Engineer: The target is the transcriptional regulator MntR from Methanomicrobiales.

Target sequence: MDPIPQASYNHRLTMKEEDYLEAILNVSLTKGYAKSRDVAVELDVGPSSVGEMFAKLDKKGLVVYRKYEGVTLTESGRIIAEQVKFRHDVLVEFLEMVGVPGDIANKDACFMEHELSTVTIQKIREFVAAKKQK

Starting nanobody: QVQLVESGGGLVQAGGSLRLSCAASGFTIRYFGTRWYRQAPGKEREWVAAIMAFSDNTYYADSVKGRFTISRDNAKNTVYLQMNSLKPEDTAVYYCNVERLSDSGYILEYWGQGTQVTVSA

Co-folded model of the target and the binder:
């Protein structure tokens, strides 16, 4: 019996690529796919930028891109997109708990989520969960 | 040290059931998505099922929908694959897999050693 397959594989995602995966997940919640136009609106970016990024994410195996139609998340892309979205949602919830209005909380969470370590975000999530249970 | 250990495989007659386990150590499985893959002799590894980290949403390949159920027990740090109505074509080595996004933006992928499932006609 061969030994356990090693942990492998280090595609590195830029912050912009993470934002796109989160947007694709959000846009595709009802239909399971994301049209380029809807992602462009969600991120407030131009259509050519969306196409270029979809092609990059396709090459990384995170989406299946059909030119002129849009993307679907692969199972790997969905796993990663949900992790990005979790970081964002935890931070928004925390900021709102301390009194930050929702639009500001969303904006500030976007800045914070790329800089904070996983440990910090996990501790913030634990704090938020504990407060909501009381 | 991150480890994934599959268990629960074996020999079963067509129409039978098995439950596979993927026990994680060195990390908290709750915070990451977990997938099951399988590989039959002479075939490429194929995706079977996934459970998402926090949403708990589950997804299945068409070939197993309605027959297999993926679930997670956070207290035991373990993901399960309940396989019902097994068919000979389900015969394969089953692997669990975790992908996580590191703090530095790297996608890290971890695999278990696999557990053999054999379904006799």
């Amino acid at each position: 019996m061969d030994p356990i397959p090693q942990a492998s594989y280090n595609h590195r995602l830029t912050m912009k690529e993470e934002d796109y995966l989160e947007a694709i997940l959000n846009v595709s919640l009802t239909k399971g796919y994301a049209k380029s136009r809807d992602v462009a609106v969600e991120l407030d970016v131009g259509p050519s930028s969306v196409g270029e990024m979809f092609a990059k994410l396709d090459k990384k195996g995170l989406v299946v891109y059909r030119k002129y139609e849009g993307v679907t998340l692969t199972e790997s892309g969905r796993i990663i997109a949900e992790q990005v979205k979790f970081r964002h949602d935890v931070l928004v919830e925390f900021l709102e708990m301390v009194g930050v209005p929702g639009d500001i909380a969303n904006k500030d969470a976007c800045f914070m989520e790329h800089e904070l370590s996983t440990v910090t975000i996990q501790k913030i999530r634990e704090f938020v969960a504990a407060k909501k249970q009381k | 040290q991150v480890q994934l250990v599959e268990s629960g495989g074996g020999l079963v007659q067509a129409g039978g059931s098995l439950r596979l386990s993927c026990a994680a150590s060195g990390f908290t499985i709750r915070y990451f998505g977990t997938r099951w893959y399988r590989q039959a002799p002479g075939k490429e590894r194929e995706w079977v099922a996934a459970i998402m980290a926090f949403s708990d949403n589950t997804y299945y390949a068409d070939s197993v929908k309605g027959r297999f159920t993926i679930s997670r027990d956070n207290a035991k740090n373990t993901v399960y694959l309940q396989m019902n109505s097994l068919k000979p074509e389900d015969t394969a080595v089953y692997y669990c897999n975790v992908e996580r996004l590191s703090d530095s933006g790297y996608i890290l992928e971890y695999w278990g050693q696999g557990t053999q499932v054999t379904v006799s006609a």

Analyst: Every structure and change in binding discussed here is predicted, not measured.

Engineer: Numbering each chain sequentially, take I to L at binder position 107, in CDR3. I107 makes a backbone hydrogen bond with target H11 and nestles against L13, L62 and I80. Is this variant worth synthesizing for tighter binding?

Analyst: No, it is predicted to bind worse, and it has no reliable pose. Leucine is similarly hydrophobic but branches differently, so this patch probably selects for shape.

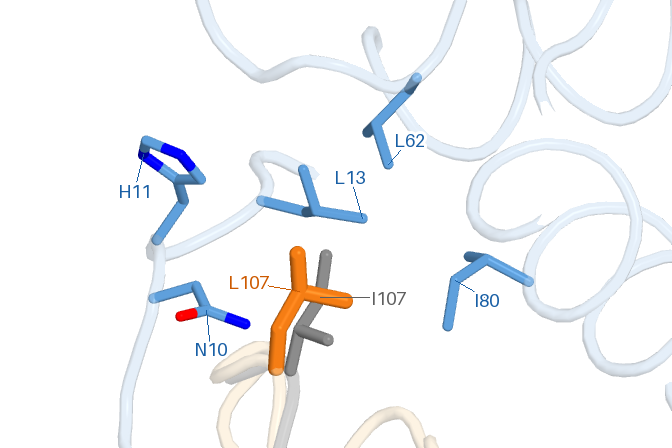
I to L at binder position 107, with the old side chain gray, the new one orange, and target residues including L13, L62 and I80 blue. In every panel, a dashed line is a polar contact in that particular model; the discussion ignores those that don't recur across predictions.

Engineer: Binder E109, in CDR3, pairs its backbone with that of target S8. Does E to D at position 109 reduce affinity?

Analyst: No, predicted affinity seems steady, so the parent sequence stays. D109 keeps the pairing and hydrogen-bonds to target N10. Binder F54 gains contact with target E82, while binder L101 loses target L13. These changes may cancel.

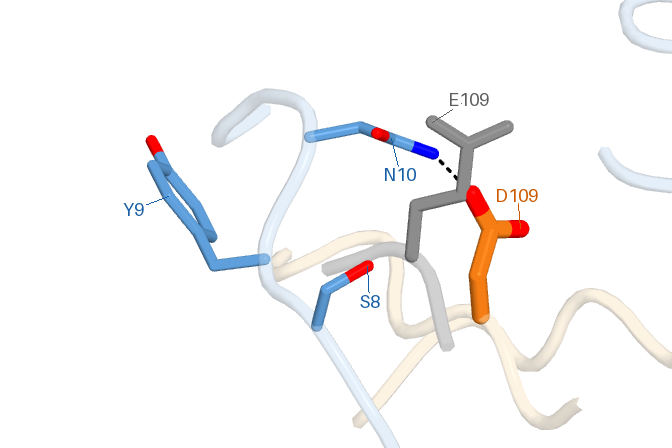
E to D at binder position 109, beside target S8, Y9 and N10.

Engineer: If the binder carried I to W at position 107, where isoleucine meets target L13, L62 and I80, would binding strengthen?

Analyst: No, it is expected to weaken sharply. No dependable pose emerges, but tryptophan is plausibly too bulky for this site.

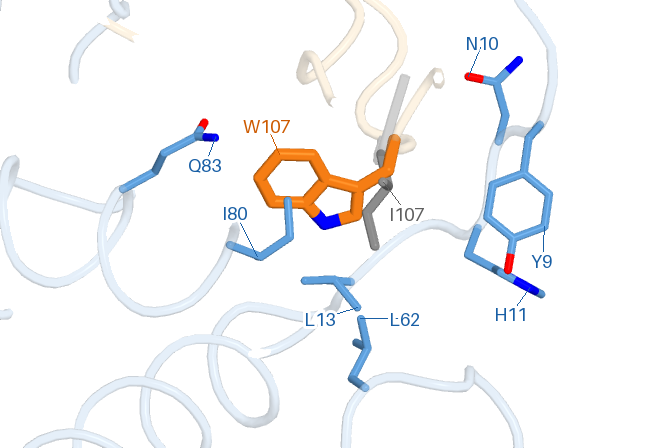
I to W at binder position 107, overlaid on the parent's pose near target L13, L62 and I80.

Engineer: Consider S to R at position 55 and Y to W at 59, in CDR2, with Y to N at 110, in CDR3. S55 hydrogen-bonds to target E82, while Y59 and Y110 rest against target R78 and A7, respectively. Is this an upgrade over the parent sequence?

Analyst: No, it's a large predicted downgrade. The binder cannot be placed with confidence. Crowding in CDR2 or lost aromatic packing could contribute, but no single substitution can be blamed.

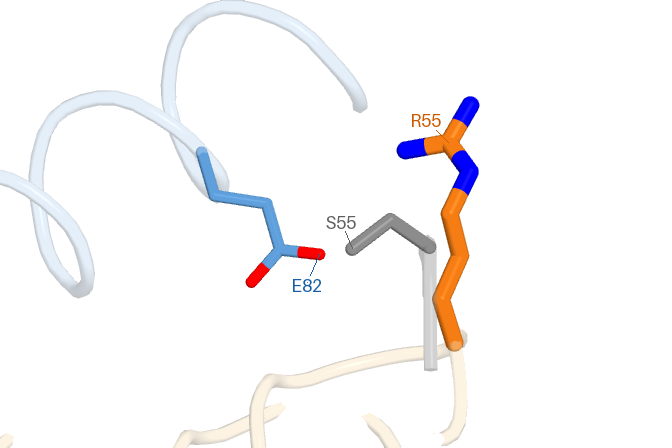
S to R at binder position 55, beside target E82.

Engineer: Within CDR3, take R to F at position 100, D to Y at 103 and E to L at 109. R100 grazes target I80 and Q83, D103 touches target S117 and hydrogen-bonds to T118, and E109 pairs with target S8. Is this likely to strengthen binding?

Analyst: Yes, modelled binding improves, and this becomes the parent sequence. F100 still only grazes the same residues, Y103 lies against target L116 and S117, and L109 meets target Y9. Binder E99 gains packing with target I79 and I80, and binder L101 a backbone hydrogen bond to target R87. Extra nonpolar contact may help, though the credit belongs to the set.

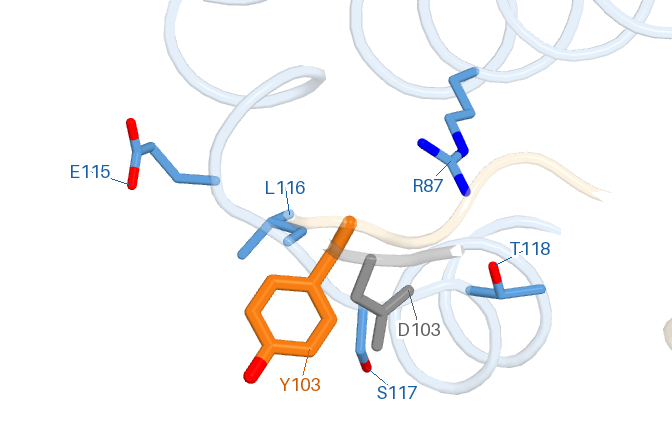
D to Y at binder position 103, near target L116, S117 and T118.

Engineer: In this parent, binder I107 still pairs with target H11 and touches L13, L62 and I80. Should I to L at position 107 go into affinity maturation?

Analyst: No, it seems to undermine predicted binding severely, leaving no trustworthy pose. The preference for isoleucine's shape apparently survives the neighboring substitutions.

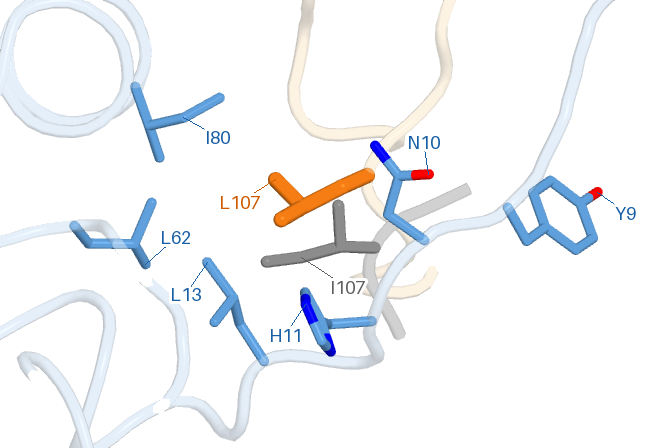
I to L at binder position 107, among target H11, L13, L62 and I80.

Engineer: Binder F100 only brushes target I80 and Q83. Is F to E at position 100 worth synthesizing?

Analyst: No, it is predicted to bind far worse, with no settled pose. Such light contacts don't explain that. Both arginine and phenylalanine are accommodated, so negative charge may be the problem.

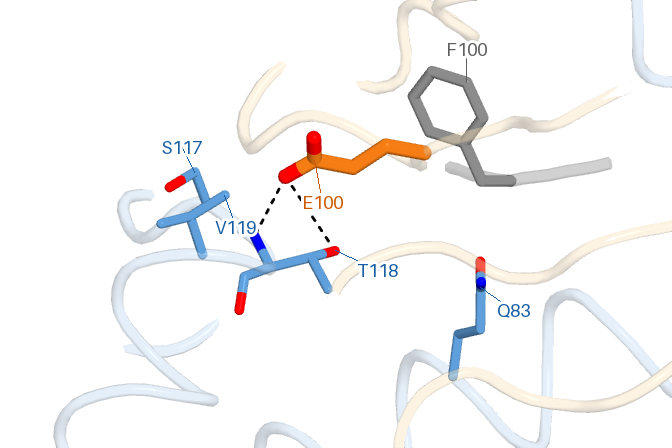
F to E at binder position 100, with target Q83, S117, T118 and V119.

Engineer: In CDR3, combine E to Q at position 99, L to V at 101 and S to T at 104. E99 hydrogen-bonds to target S76 and touches I79 and I80. L101 sits against target L13, E18 and I80, and S104 has a backbone hydrogen bond to target R12. Does this reduce affinity?

Analyst: Yes, computed affinity falls steeply, and the pose is uncertain. The shorter valine might underfill its site, but the substitutions' effects cannot be separated.

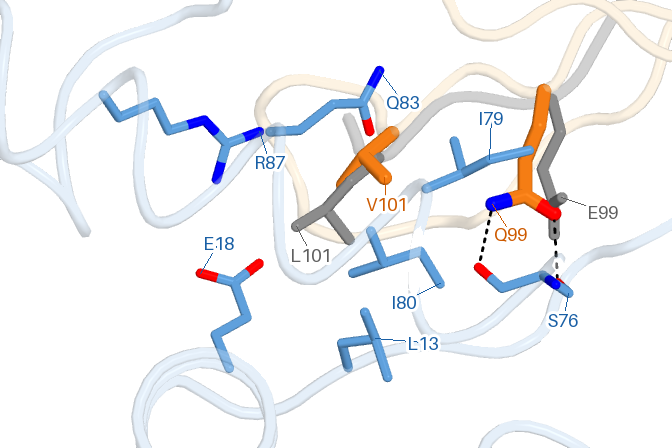
L to V at binder position 101 and E to Q at 99, near target L13, E18, S76 and I80.

Engineer: Binder G105, in CDR3, pairs backbone to backbone with target L13. With G to S at position 105, would binding get stronger?

Analyst: Yes, it is predicted to, and the substitution joins the parent sequence. S105 keeps the pairing and adds a hydrogen bond to target E18. Its hydroxyl suits that carboxylate, and replacing glycine may also steady the loop. Elsewhere, binder F27 and F32 reach target I4, and binder S55 gains a backbone bond to target E82, while binder L101 loses its bond to target R87.

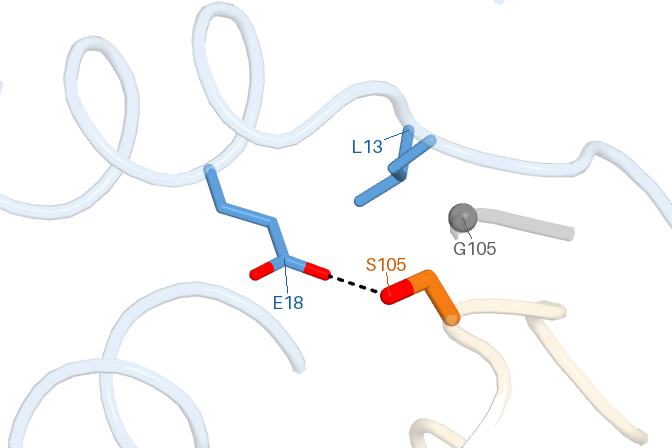
G to S at binder position 105, beside target L13 and E18.

Engineer: Binder E99 hydrogen-bonds to target S76 and lies against I79 and I80. Is E to F at position 99 an upgrade?

Analyst: No, it's a major downgrade in the predictions, without a credible pose. Phenylalanine cannot supply that side-chain hydrogen bond, and its ring may crowd the target helix.

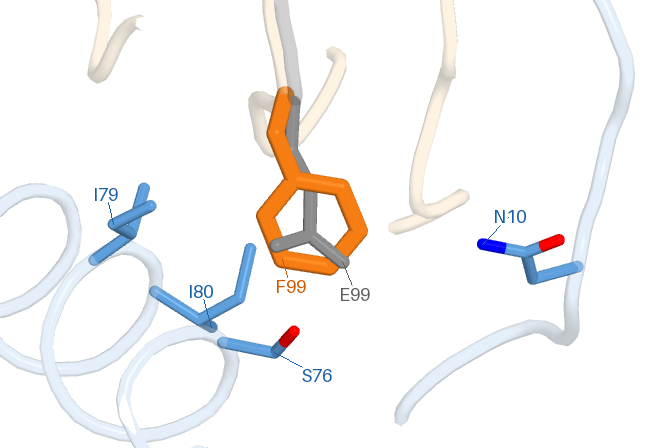
E to F at binder position 99, near target S76, I79 and I80.

Engineer: Take F to A at position 100, L to W at 101 and Y to T at 103. F100 now touches target I4 and A7, L101 meets target L13, E18 and I80, and Y103 contacts target M1, D2, T118 and Q122. Is stronger binding likely?

Analyst: No, much weaker binding is predicted, and no clear placement emerges. Alanine may give up packing while tryptophan overfills its site, though neither effect is isolated.

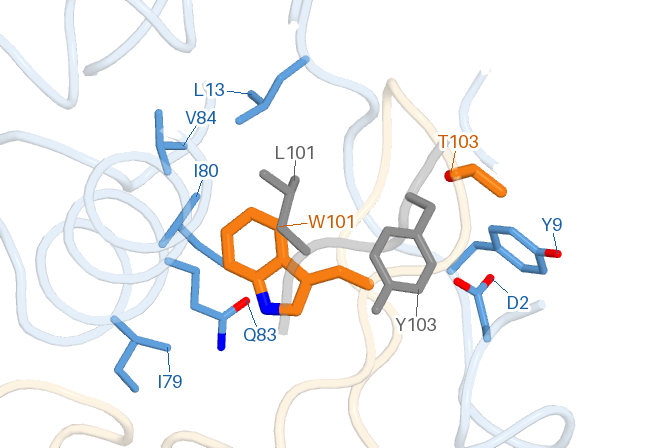
L to W at binder position 101 and Y to T at 103, overlaid on the parent's pose near target D2, L13, I80 and Q83.

Engineer: Binder I107 now pairs with the backbones of target N10 and H11, still touching L13, L62 and I80. Should I to L at position 107 enter maturation in this background?

Analyst: No, computed binding again suffers badly, with no reliable pose. This consistency suggests that isoleucine's branching near the backbone suits both the patch and an extended strand.

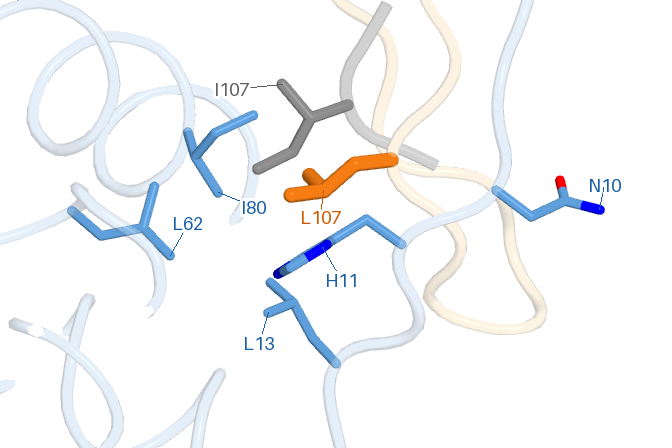
I to L at binder position 107, with target N10, H11, L13, L62 and I80.

Engineer: Binder L108, in CDR3, leans on target A7 and Y9. Is L to P at position 108 worth making?

Analyst: No, it is expected to bind far worse. Its pose is unresolved, but proline restricts the backbone and lacks an amide hydrogen, so it probably distorts the stretch that pairs with the target strand.

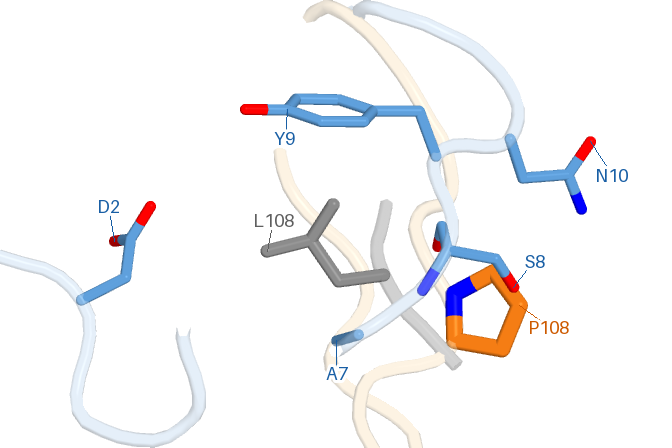
L to P at binder position 108, overlaid on the parent's pose near target A7, S8 and Y9.

Engineer: Binder Y103 touches target M1, T118 and Q122, with a backbone hydrogen bond to D2. Does Y to D at position 103 reduce affinity?

Analyst: No, predicted affinity increases, so aspartate returns to the parent sequence. D103 touches target S117 and hydrogen-bonds to the backbones of M1 and T118 and to T118's side chain, although binder S55 loses its backbone bond to target E82. A compact carboxylate seems to suit these donors, so the earlier combined gain may have come despite the tyrosine.

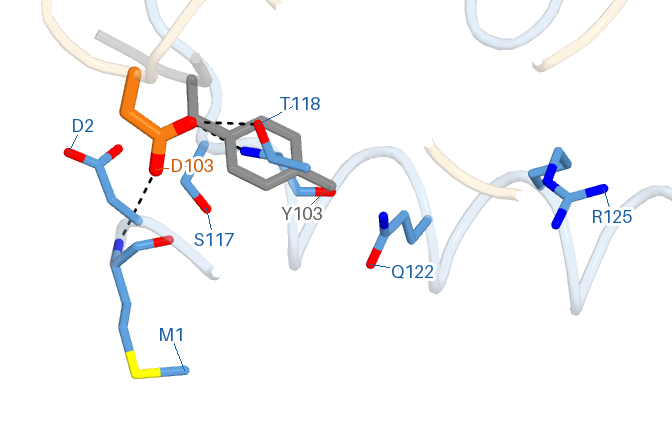
Y to D at binder position 103, near target M1, S117 and T118.

Engineer: Binder N57, in CDR2, hardly reaches target E82. With N to K at position 57, would binding get stronger?

Analyst: No, modelled binding weakens greatly. Despite its complementary charge, K57 finds no lasting target contact. Binder F27 and F32 lose their packing around target P3 and I4, while binder Q113 picks up P3. The local contacts don't explain so large a drop.

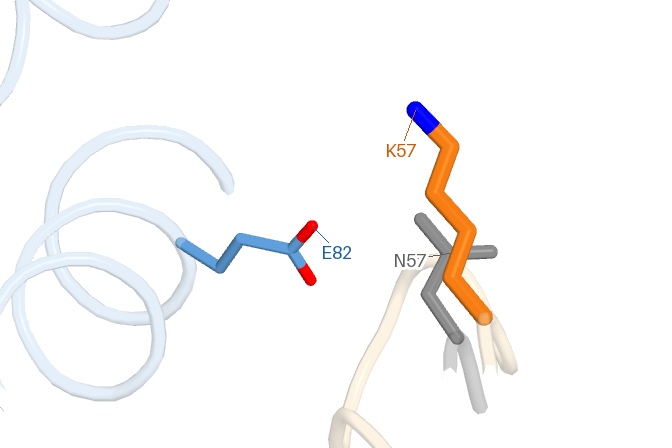
N to K at binder position 57, with target E82.

Engineer: Which design comes out best overall?

Analyst: It carries R to F at position 100, G to S at 105 and E to L at 109. It is predicted to bind far better than the start, with moderate confidence in its interface.

Final sequence: QVQLVESGGGLVQAGGSLRLSCAASGFTIRYFGTRWYRQAPGKEREWVAAIMAFSDNTYYADSVKGRFTISRDNAKNTVYLQMNSLKPEDTAVYYCNVEFLSDSSYILLYWGQGTQVTVSA

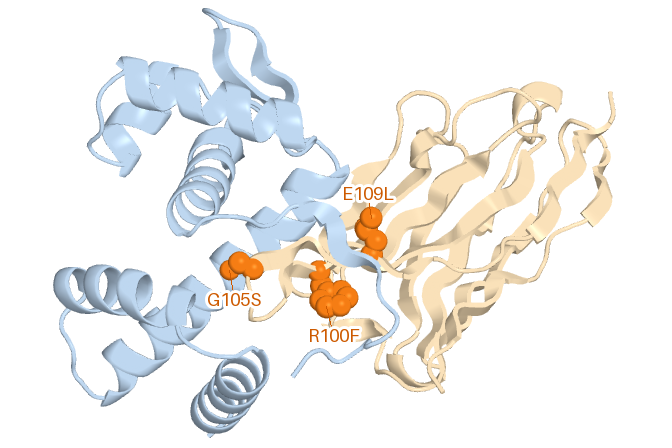
The final complex, with the target pale blue, the binder pale orange and side chains that differ from the start as orange spheres.

Engineer: What does this target want from a binder?

Analyst: The predictions favor a CDR3 whose backbone pairs along target S8 to L13, with binder I107 and L101 covering the hydrophobic patch around target L13 and I80. They favor small polar side chains nearby: binder S105 for target E18, and binder D103 for target T118. Binder E99 supplies a hydrogen bond to target S76, while CDR2 rests along the same helix. Hydrophobic F100 and L109 on the binder are supported only jointly.

They disfavor leucine or tryptophan at binder position 107, proline at 108, phenylalanine at 99, glutamate at 100 and lysine at 57.